User: The target is ribonuclease P protein component 4 from an unclassified Candidatus Micrarchaeota.

Target sequence: MKRGNQPGSDEIARGRVERLLELAVETYGRDPELAGKYVARARKIAQKHRFSISSKLYCKKCGVPRIPGRTVRVRIKSQTLLYTCLSCNNVKKYSYSSKKTKG

Starting nanobody, numbered sequentially along the chain: EVQLVESGGGLVQPGGSLRLSCTTSTSFLRYYPMGWYRQAPGKQRELVASIVYEGDTDYADSMKGRFTISRDNARNTVFLEMNNLTTEDTAVYYCNAPGPLVFDDSEQYWGQGTQVTVSS

Predicted structure:
């Protein structure tokens, strides 16, 4: 008999979060308020299941989905990605280049 | 689930050309920084080219002028056009986005890669 042959609730929750983030981006142009609600729902699911969504995907301060050229400006400076929210001007920095897995 | 799928590799003679494609499984990644990396046997994975936003591109010095990175956000696809290939370009080529992409505790998503072999 197989052990654990179904995805756990955590993996299912991560899938739901990914779909909500897709909807937020797809919806923003037509209904920015609804797009923000999709982000808020995704965040609540993540909180319930004790994982965190990358801040590259939404502004932590004002909750809008990050869409370069519409809701966020992305610049490179000295090996750093600078994300500036165009809605609330919050700035978030990330390393530009990194190695993540075995080569 | 987020997936990155590379295609377009193969066997080519020196001086030849190939066009690699990287398609993402989700539309929210179409706007994010993407890069092409390669790994030859026994070597570390190295950056080949990157594209950040609205066509902002960067290349490793040895690829400059021979390789072109581009993206088609409507198709969720990033391309690498490789011209004037030499045997030193033989490697597995991967597309990737920098850093943890969706969840803070996840690995970056890498595809299986696409093999490029330049041989007479």
């Amino acid at each position: 008999m197989k052990r654990g042959n179904q995805p756990g609730s955590d993996e299912i929750a991560r899938g739901r979060v990914e779909r909500l983030l897709e909807l937020a981006v797809e919806t923003y142009g037509r209904d920015p308020e609804l797009a923000g609600k999709y982000v808020a729902r995704a965040r609540k699911i993540a909180q319930k299941h004790r994982f965190s969504i990358s801040s590259k995907l939404y502004c932590k301060k004002c909750g809008v989905p990050r869409i370069p050229g519409r809701t966020v400006r992305v610049r490179i400076k000295s090996q750093t990605l600078l994300y500036t929210c165009l809605s609330c001007n919050n700035v978030k920095k990330y390393s530009y280049s990194s190695k993540k897995t075995k080569g | 689930e987020v997936q990155l799928v590379e295609s377009g590799g193969g066997l080519v003679q020196p001086g030849g050309s190939l066009r690699l494609s990287c398609t993402t499984s989700t539309s929210f990644l179409r706007y994010y920084p993407m890069g092409w990396y390669r790994q030859a046997p026994g070597k570390q994975r190295e950056l080949v080219a990157s594209i950040v936003y609205e066509g902002d591109t960067d290349y490793a010095d040895s690829m400059k002028g021979r390789f072109t990175i581009s993206r088609d956000n409507a198709r969720n696809t990033v391309f690498l056009e490789m011209n004037n290939l030499t045997t030193e370009d033989t490697a597995v080529y991967y597309c990737n986005a920098p850093g943890p992409l969706v969840f803070d505790d996840s690995e970056q998503y890498w595809g299986q890669g696409t093999q490029v072999t330049v041989s007479s």

Model: All structures and binding outcomes here are computed predictions rather than measurements.

User: The binder's R30, in CDR1, has no steady contact with the target. What does R30D do?

Model: It is predicted to stabilize the complex and becomes the current lead. D30 only grazes target P68, but neighboring Y31 gains contacts with target L57 and R66 and a backbone hydrogen bond to Y83. Swapping positive charge for negative plausibly suits this lysine- and arginine-rich target.

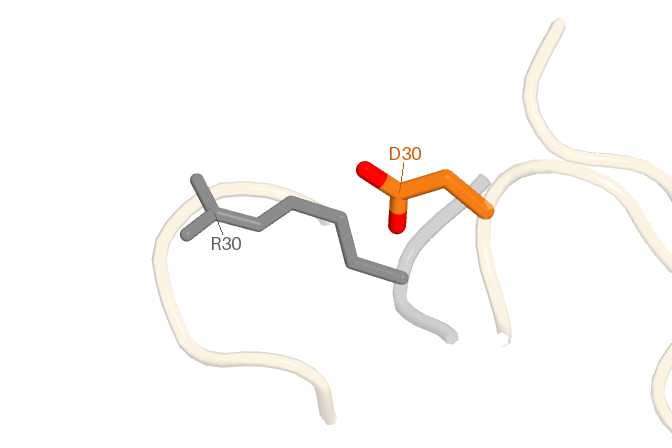
R30D, with no target residue near enough to draw; close-ups show old side chains gray, new ones orange and target residues blue. Dashes in these pictures mark polar contacts in a single prediction; the text goes by what most predictions agree on, which may be fewer bonds.

User: In CDR3, F103 lies against target R14, V17, E18 and F51, while D104 pairs backbones with target S52. What about F103T with D104M?

Model: The predicted effect is negative. The pose shifts, T103 merely brushes target E18 and E22, and M104 trades the backbone pairing for target V17, E18 and L57. Threonine probably cannot cover the ring's patch, though either replacement could be responsible.

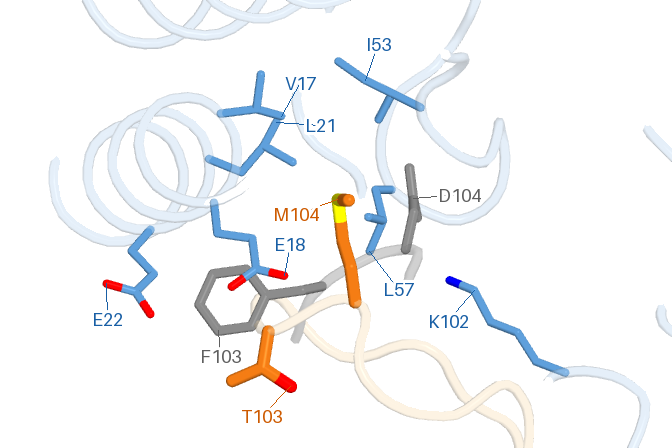
F103T and D104M, with target V17, E18, L21, E22 and L57.

User: G35 grazes target Y96, and CDR2's D56 rests on target I76, hydrogen bonding to its backbone. How do G35V and D56V fare?

Model: Together they are computed to be unfavorable. The binder shifts, V35 has no steady partner, and V56 just reaches target R75. Valine's side chain cannot hydrogen bond, which may explain part of the cost.

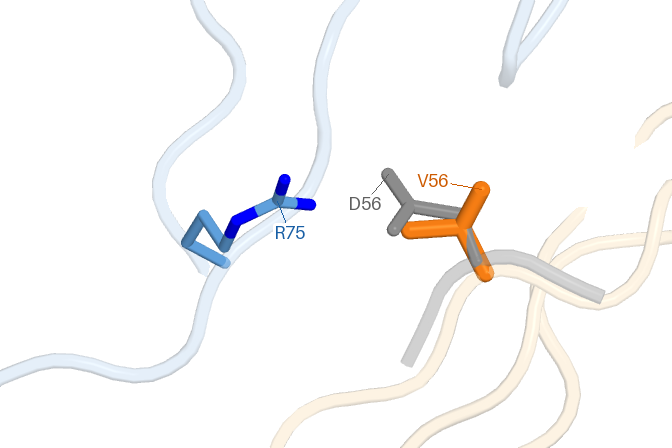
D56V beside target R75.

User: P33 in CDR1 contacts target L81 and Y96. What happens with P33L?

Model: This candidate is predicted to destabilize the complex. L33 keeps L81 but loses Y96, and in the shifted pose binder Y31 leaves target L57, R66 and P68. Leucine may reach too far for this spot.

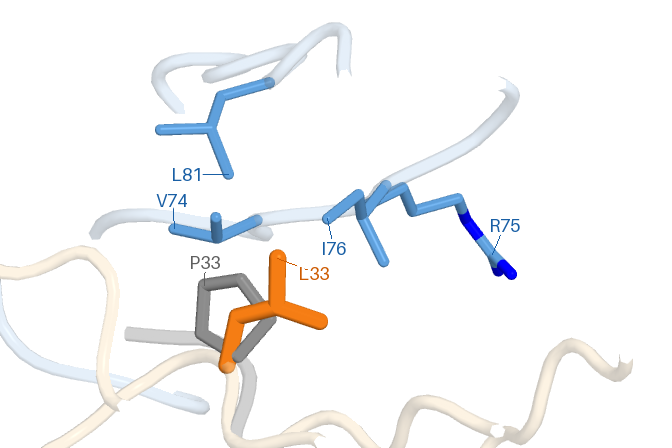
P33L, with target V74, R75, I76 and L81.

User: V102 touches target E18 and L57 and pairs backbones with S54. And V102Q?

Model: The replacement is computed to be unfavorable. Q102 preserves the backbone bond but loses both side-chain contacts, suggesting that a compact, nonpolar residue fits better beside target L57.

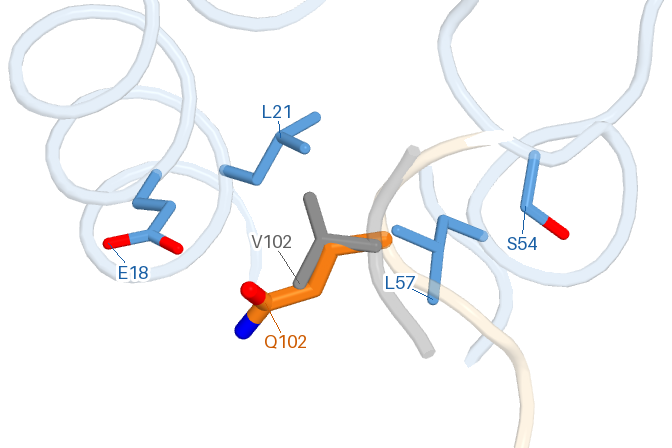
V102Q, with target E18, L21, S54 and L57.

User: E54 contacts target G69 and R73 and hydrogen bonds to the V74 backbone. What if E54Q accompanies F103H, at the ring covering target V17 and F51?

Model: The predicted effect is negative, and no reliable pose emerges, so there are no new contacts to interpret. Losing a charge near target R73 or making the ring more polar could each matter.

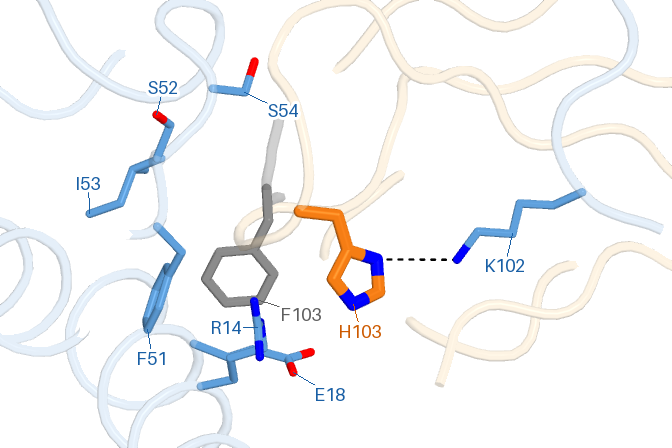
F103H, with target R14, E18, F51 and S52.

User: T57 lightly touches target I76, and P98 sits against target Y96. What do T57P and P98V give?

Model: They are predicted to destabilize the complex severely, leaving the binder's placement uncertain. Proline removes a backbone NH and might distort CDR2, but its effect cannot be separated from that of P98V.

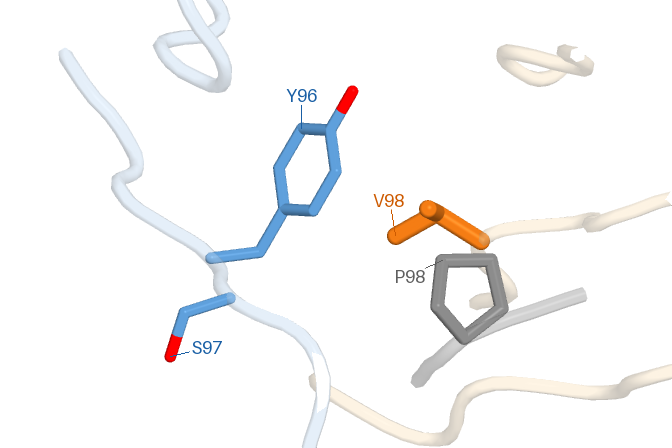
P98V beside target Y96 and S97.

User: D58 contacts target I76 and hydrogen bonds to the backbones of S78 and Q79. How about D58V with E54W, at the glutamate bonded to target V74?

Model: The pair is computed to be strongly unfavorable, with no dependable pose. Both acidic side chains give way to hydrophobic ones, which probably sacrifices their hydrogen bonds to the target's backbone.

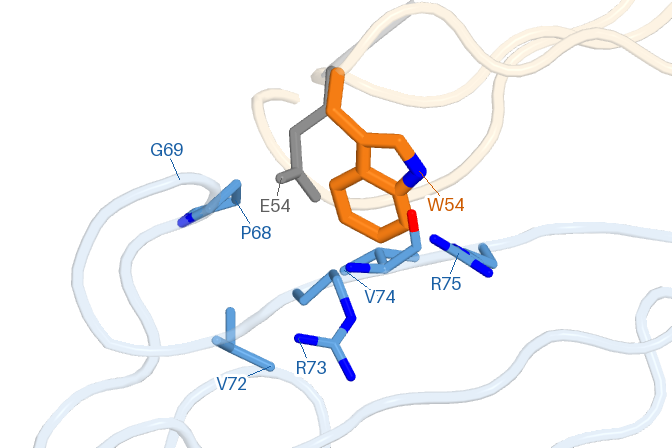
E54W laid onto the earlier pose, with target P68, G69, R73 and V74.

User: S50 touches target Y96, while S106 has no steady partner. What comes of S50G with S106D?

Model: The predicted effect is positive, making this the current lead. G50 only skims target I76, D106 meets target K100, and binder E54 gains target P68, although Y31 loses its recently gained contacts. An acid near lysine is a plausible benefit, but neither replacement is tested alone.

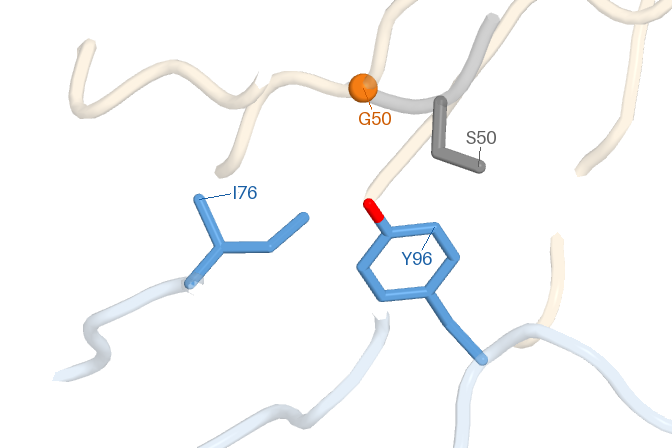
S50G, with target I76 and Y96.

User: V102 still contacts target E18, L57 and S54, and E107 forms a salt bridge with target K102. What about V102I and E107Q?

Model: The predicted effect is neutral, so the current lead stays. I102 retains valine's contacts, and Q107 touches target K102 without the salt bridge. Isoleucine seems tolerated and the bridge dispensable, unless their effects cancel.

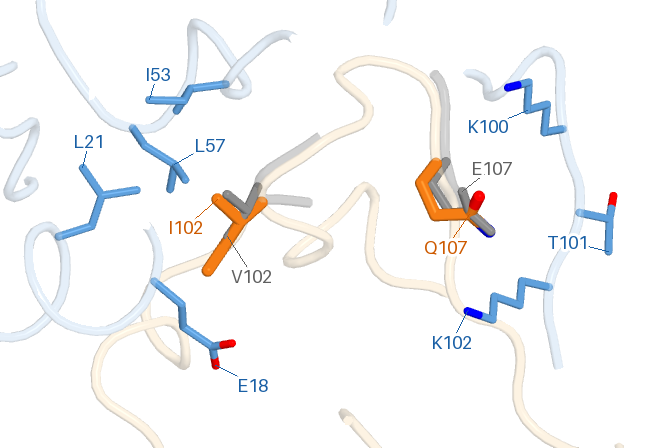
V102I and E107Q, with target E18, L21, L57 and K102.

User: P98 rests on target Y96, and L101's backbone hydrogen bonds to target S54. How do P98I and L101R compare?

Model: They are predicted to stabilize the complex greatly, and both enter the current lead. I98 keeps Y96, while R101 only brushes target S54 and L57. Elsewhere, binder Y32 gains target K56, F103 gains target I53, and D104 pairs backbones with target S52. CDR3 may settle better, though the direct contacts explain little and credit cannot be divided.

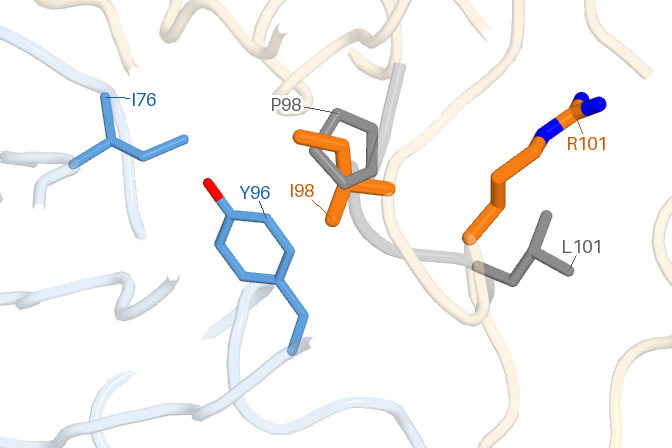
P98I and L101R, with target I76 and Y96.

User: P33 now touches just target L81. What does P33V do?

Model: It is computed to be neither favorable nor unfavorable and is not kept. V33 reaches target I76, L81 and Y96, but the pose shifts and binder Y32 loses target K56 and L57. The gains and losses may balance.

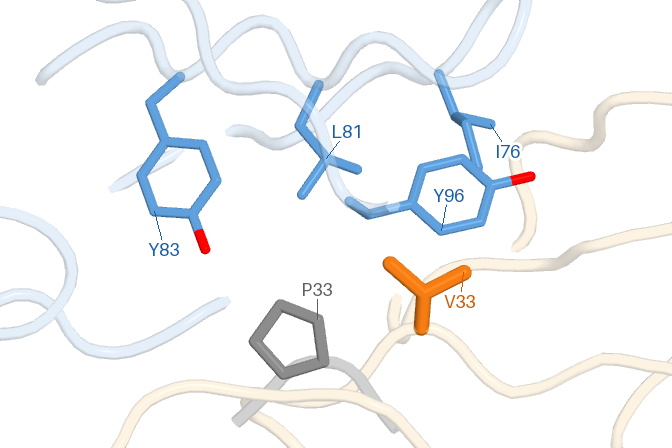
P33V among target I76, L81, Y83 and Y96.

User: I51 grazes target I76, while E54 contacts target P68 and bonds to the V74 backbone. And I51M with E54S?

Model: The predicted effect is strongly negative. M51 lightly touches target I76 and Y96, and S54 of the binder keeps the hydrogen bond but loses P68 as the pose moves. Glutamate's reach or charge may matter beyond that bond, or methionine may unsettle CDR2.

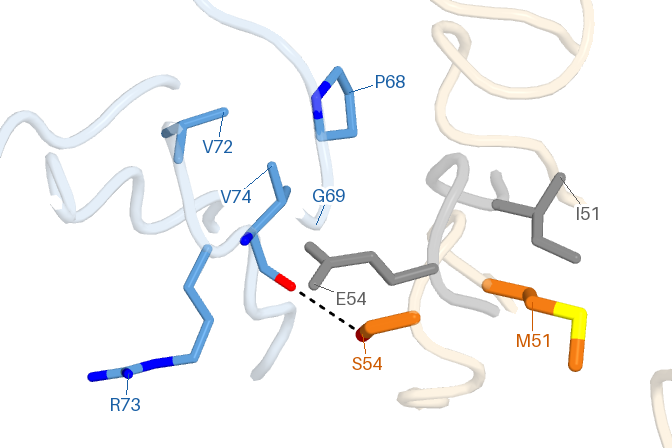
E54S and I51M, with target P68, G69, R73 and V74.

User: D56 contacts target R75 and bonds to the I76 backbone, and D104 hydrogen bonds with target S52. What about D56V with D104H?

Model: This combination is predicted to destabilize the complex. V56 retains only R75, H104 leaves S52 for a glancing contact with target S54, and binder D58 loses a bond to target Y96. Lost hydrogen bonds and negative charge are likely contributors.

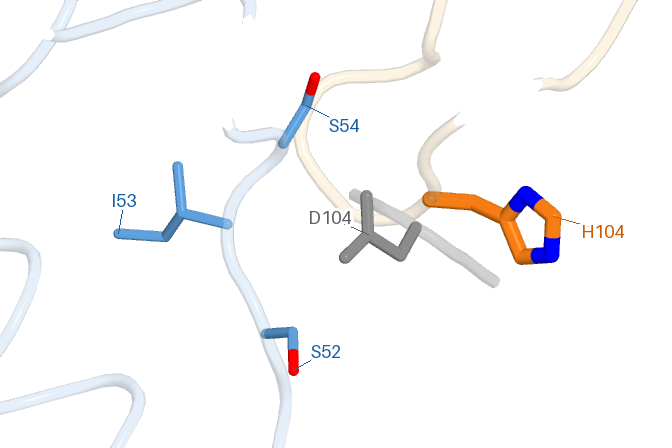
D104H beside target S52, I53 and S54.

User: Y31 lies against target I67 and P68, and P100 skims target S54. How do Y31W and P100F fare?

Model: They are computed to be unfavorable. W31 keeps P68 and exchanges I67 for target V25, F100 finds no steady partner, and binder D58 again loses target Y96. The larger rings seem to add little useful packing, and removing proline may loosen CDR3.

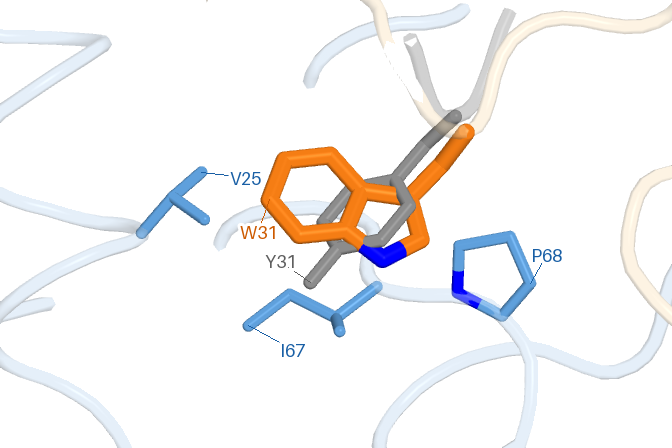
Y31W, with target V25, I67 and P68.

User: D56 bonds to target I76, D58 to target S78, Q79 and Y96, and D104 to target S52. What happens with D56E, D58A and D104S?

Model: A large destabilization is predicted. The pose shifts and all those bonds disappear: E56 retains target R75, A58 grazes target I76, and S104 brushes target S54. Glutamate keeps the charge but not the bond, hinting that length matters, although the three replacements remain entangled.

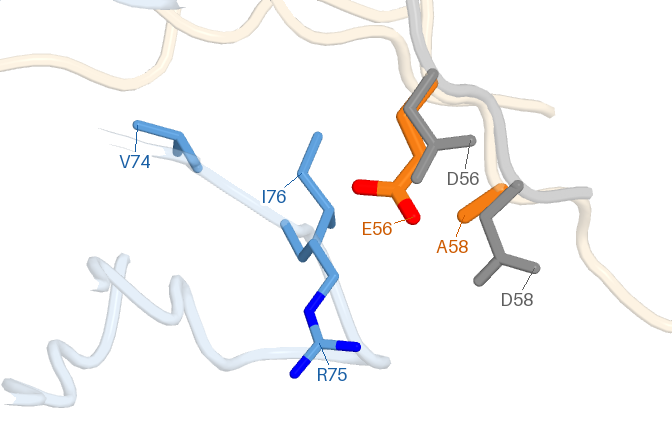
D56E and D58A, with target V74, R75 and I76.

User: Y31 contacts target I67 and P68, P33 touches target L81, and G50 skims target I76. What about Y31L, P33V and G50S?

Model: The trio is computed to be favorable and becomes the current lead. In a shifted pose, L31 meets target R66 and P68, V33 spans target I76, L81 and Y96, and the restored S50 hydrogen bonds to Y96. Since P33V alone is neutral, the gain probably involves the other replacements or their combination.

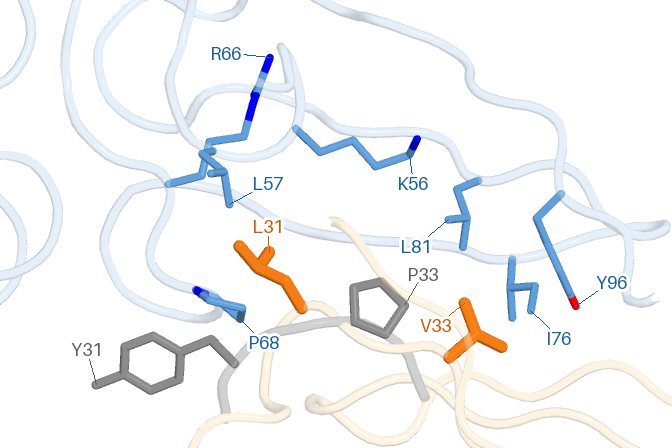
Y31L and P33V, with target R66, P68, I76, L81 and Y96.

User: Which design is best overall, and what does this target want?

Model: The best is that last candidate, carrying R30D, Y31L, P33V, P98I, L101R and S106D. It has a confidently modelled interface and is predicted to form a far more stable complex than the starting nanobody.

Final sequence: EVQLVESGGGLVQPGGSLRLSCTTSTSFLDLYVMGWYRQAPGKQRELVASIVYEGDTDYADSMKGRFTISRDNARNTVFLEMNNLTTEDTAVYYCNAIGPRVFDDDEQYWGQGTQVTVSS

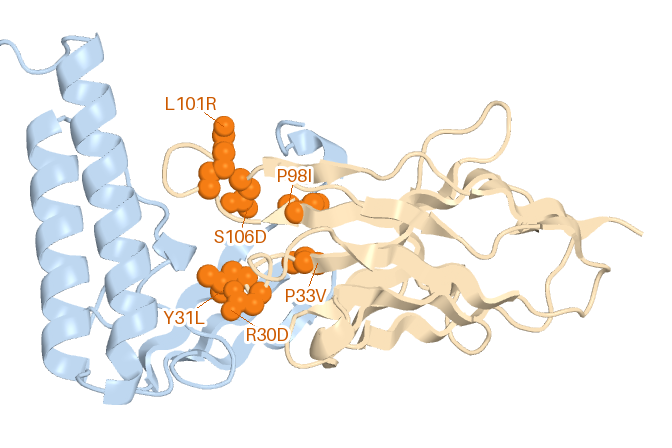
The final complex, with the target pale blue, the binder pale orange and side chains differing from the start as orange spheres.

The predictions favor acidic CDR2 side chains, with E54, D56 and D58 hydrogen bonding to the target's backbone at V74, I76, S78 and Q79. Acids also appear welcome at binder positions 30 and 106, the latter finally forming a salt bridge with target K56.

They also favor modest hydrophobic side chains: L31 against target P68, V33 among target I76, L81 and Y96, and I98 against Y96, which also hydrogen bonds with binder S50. In CDR3, position 102 suits valine or isoleucine beside target L57, and F103 covers target R14, V17, E18 and F51.

The predictions argue against leucine at binder position 33 and glutamine at 102. With less certainty, because the evidence comes from combined replacements, they discourage replacing the CDR2 acids or D104, making position 103 smaller or more polar, introducing proline at 57, and adding bulkier rings at 31 and 100.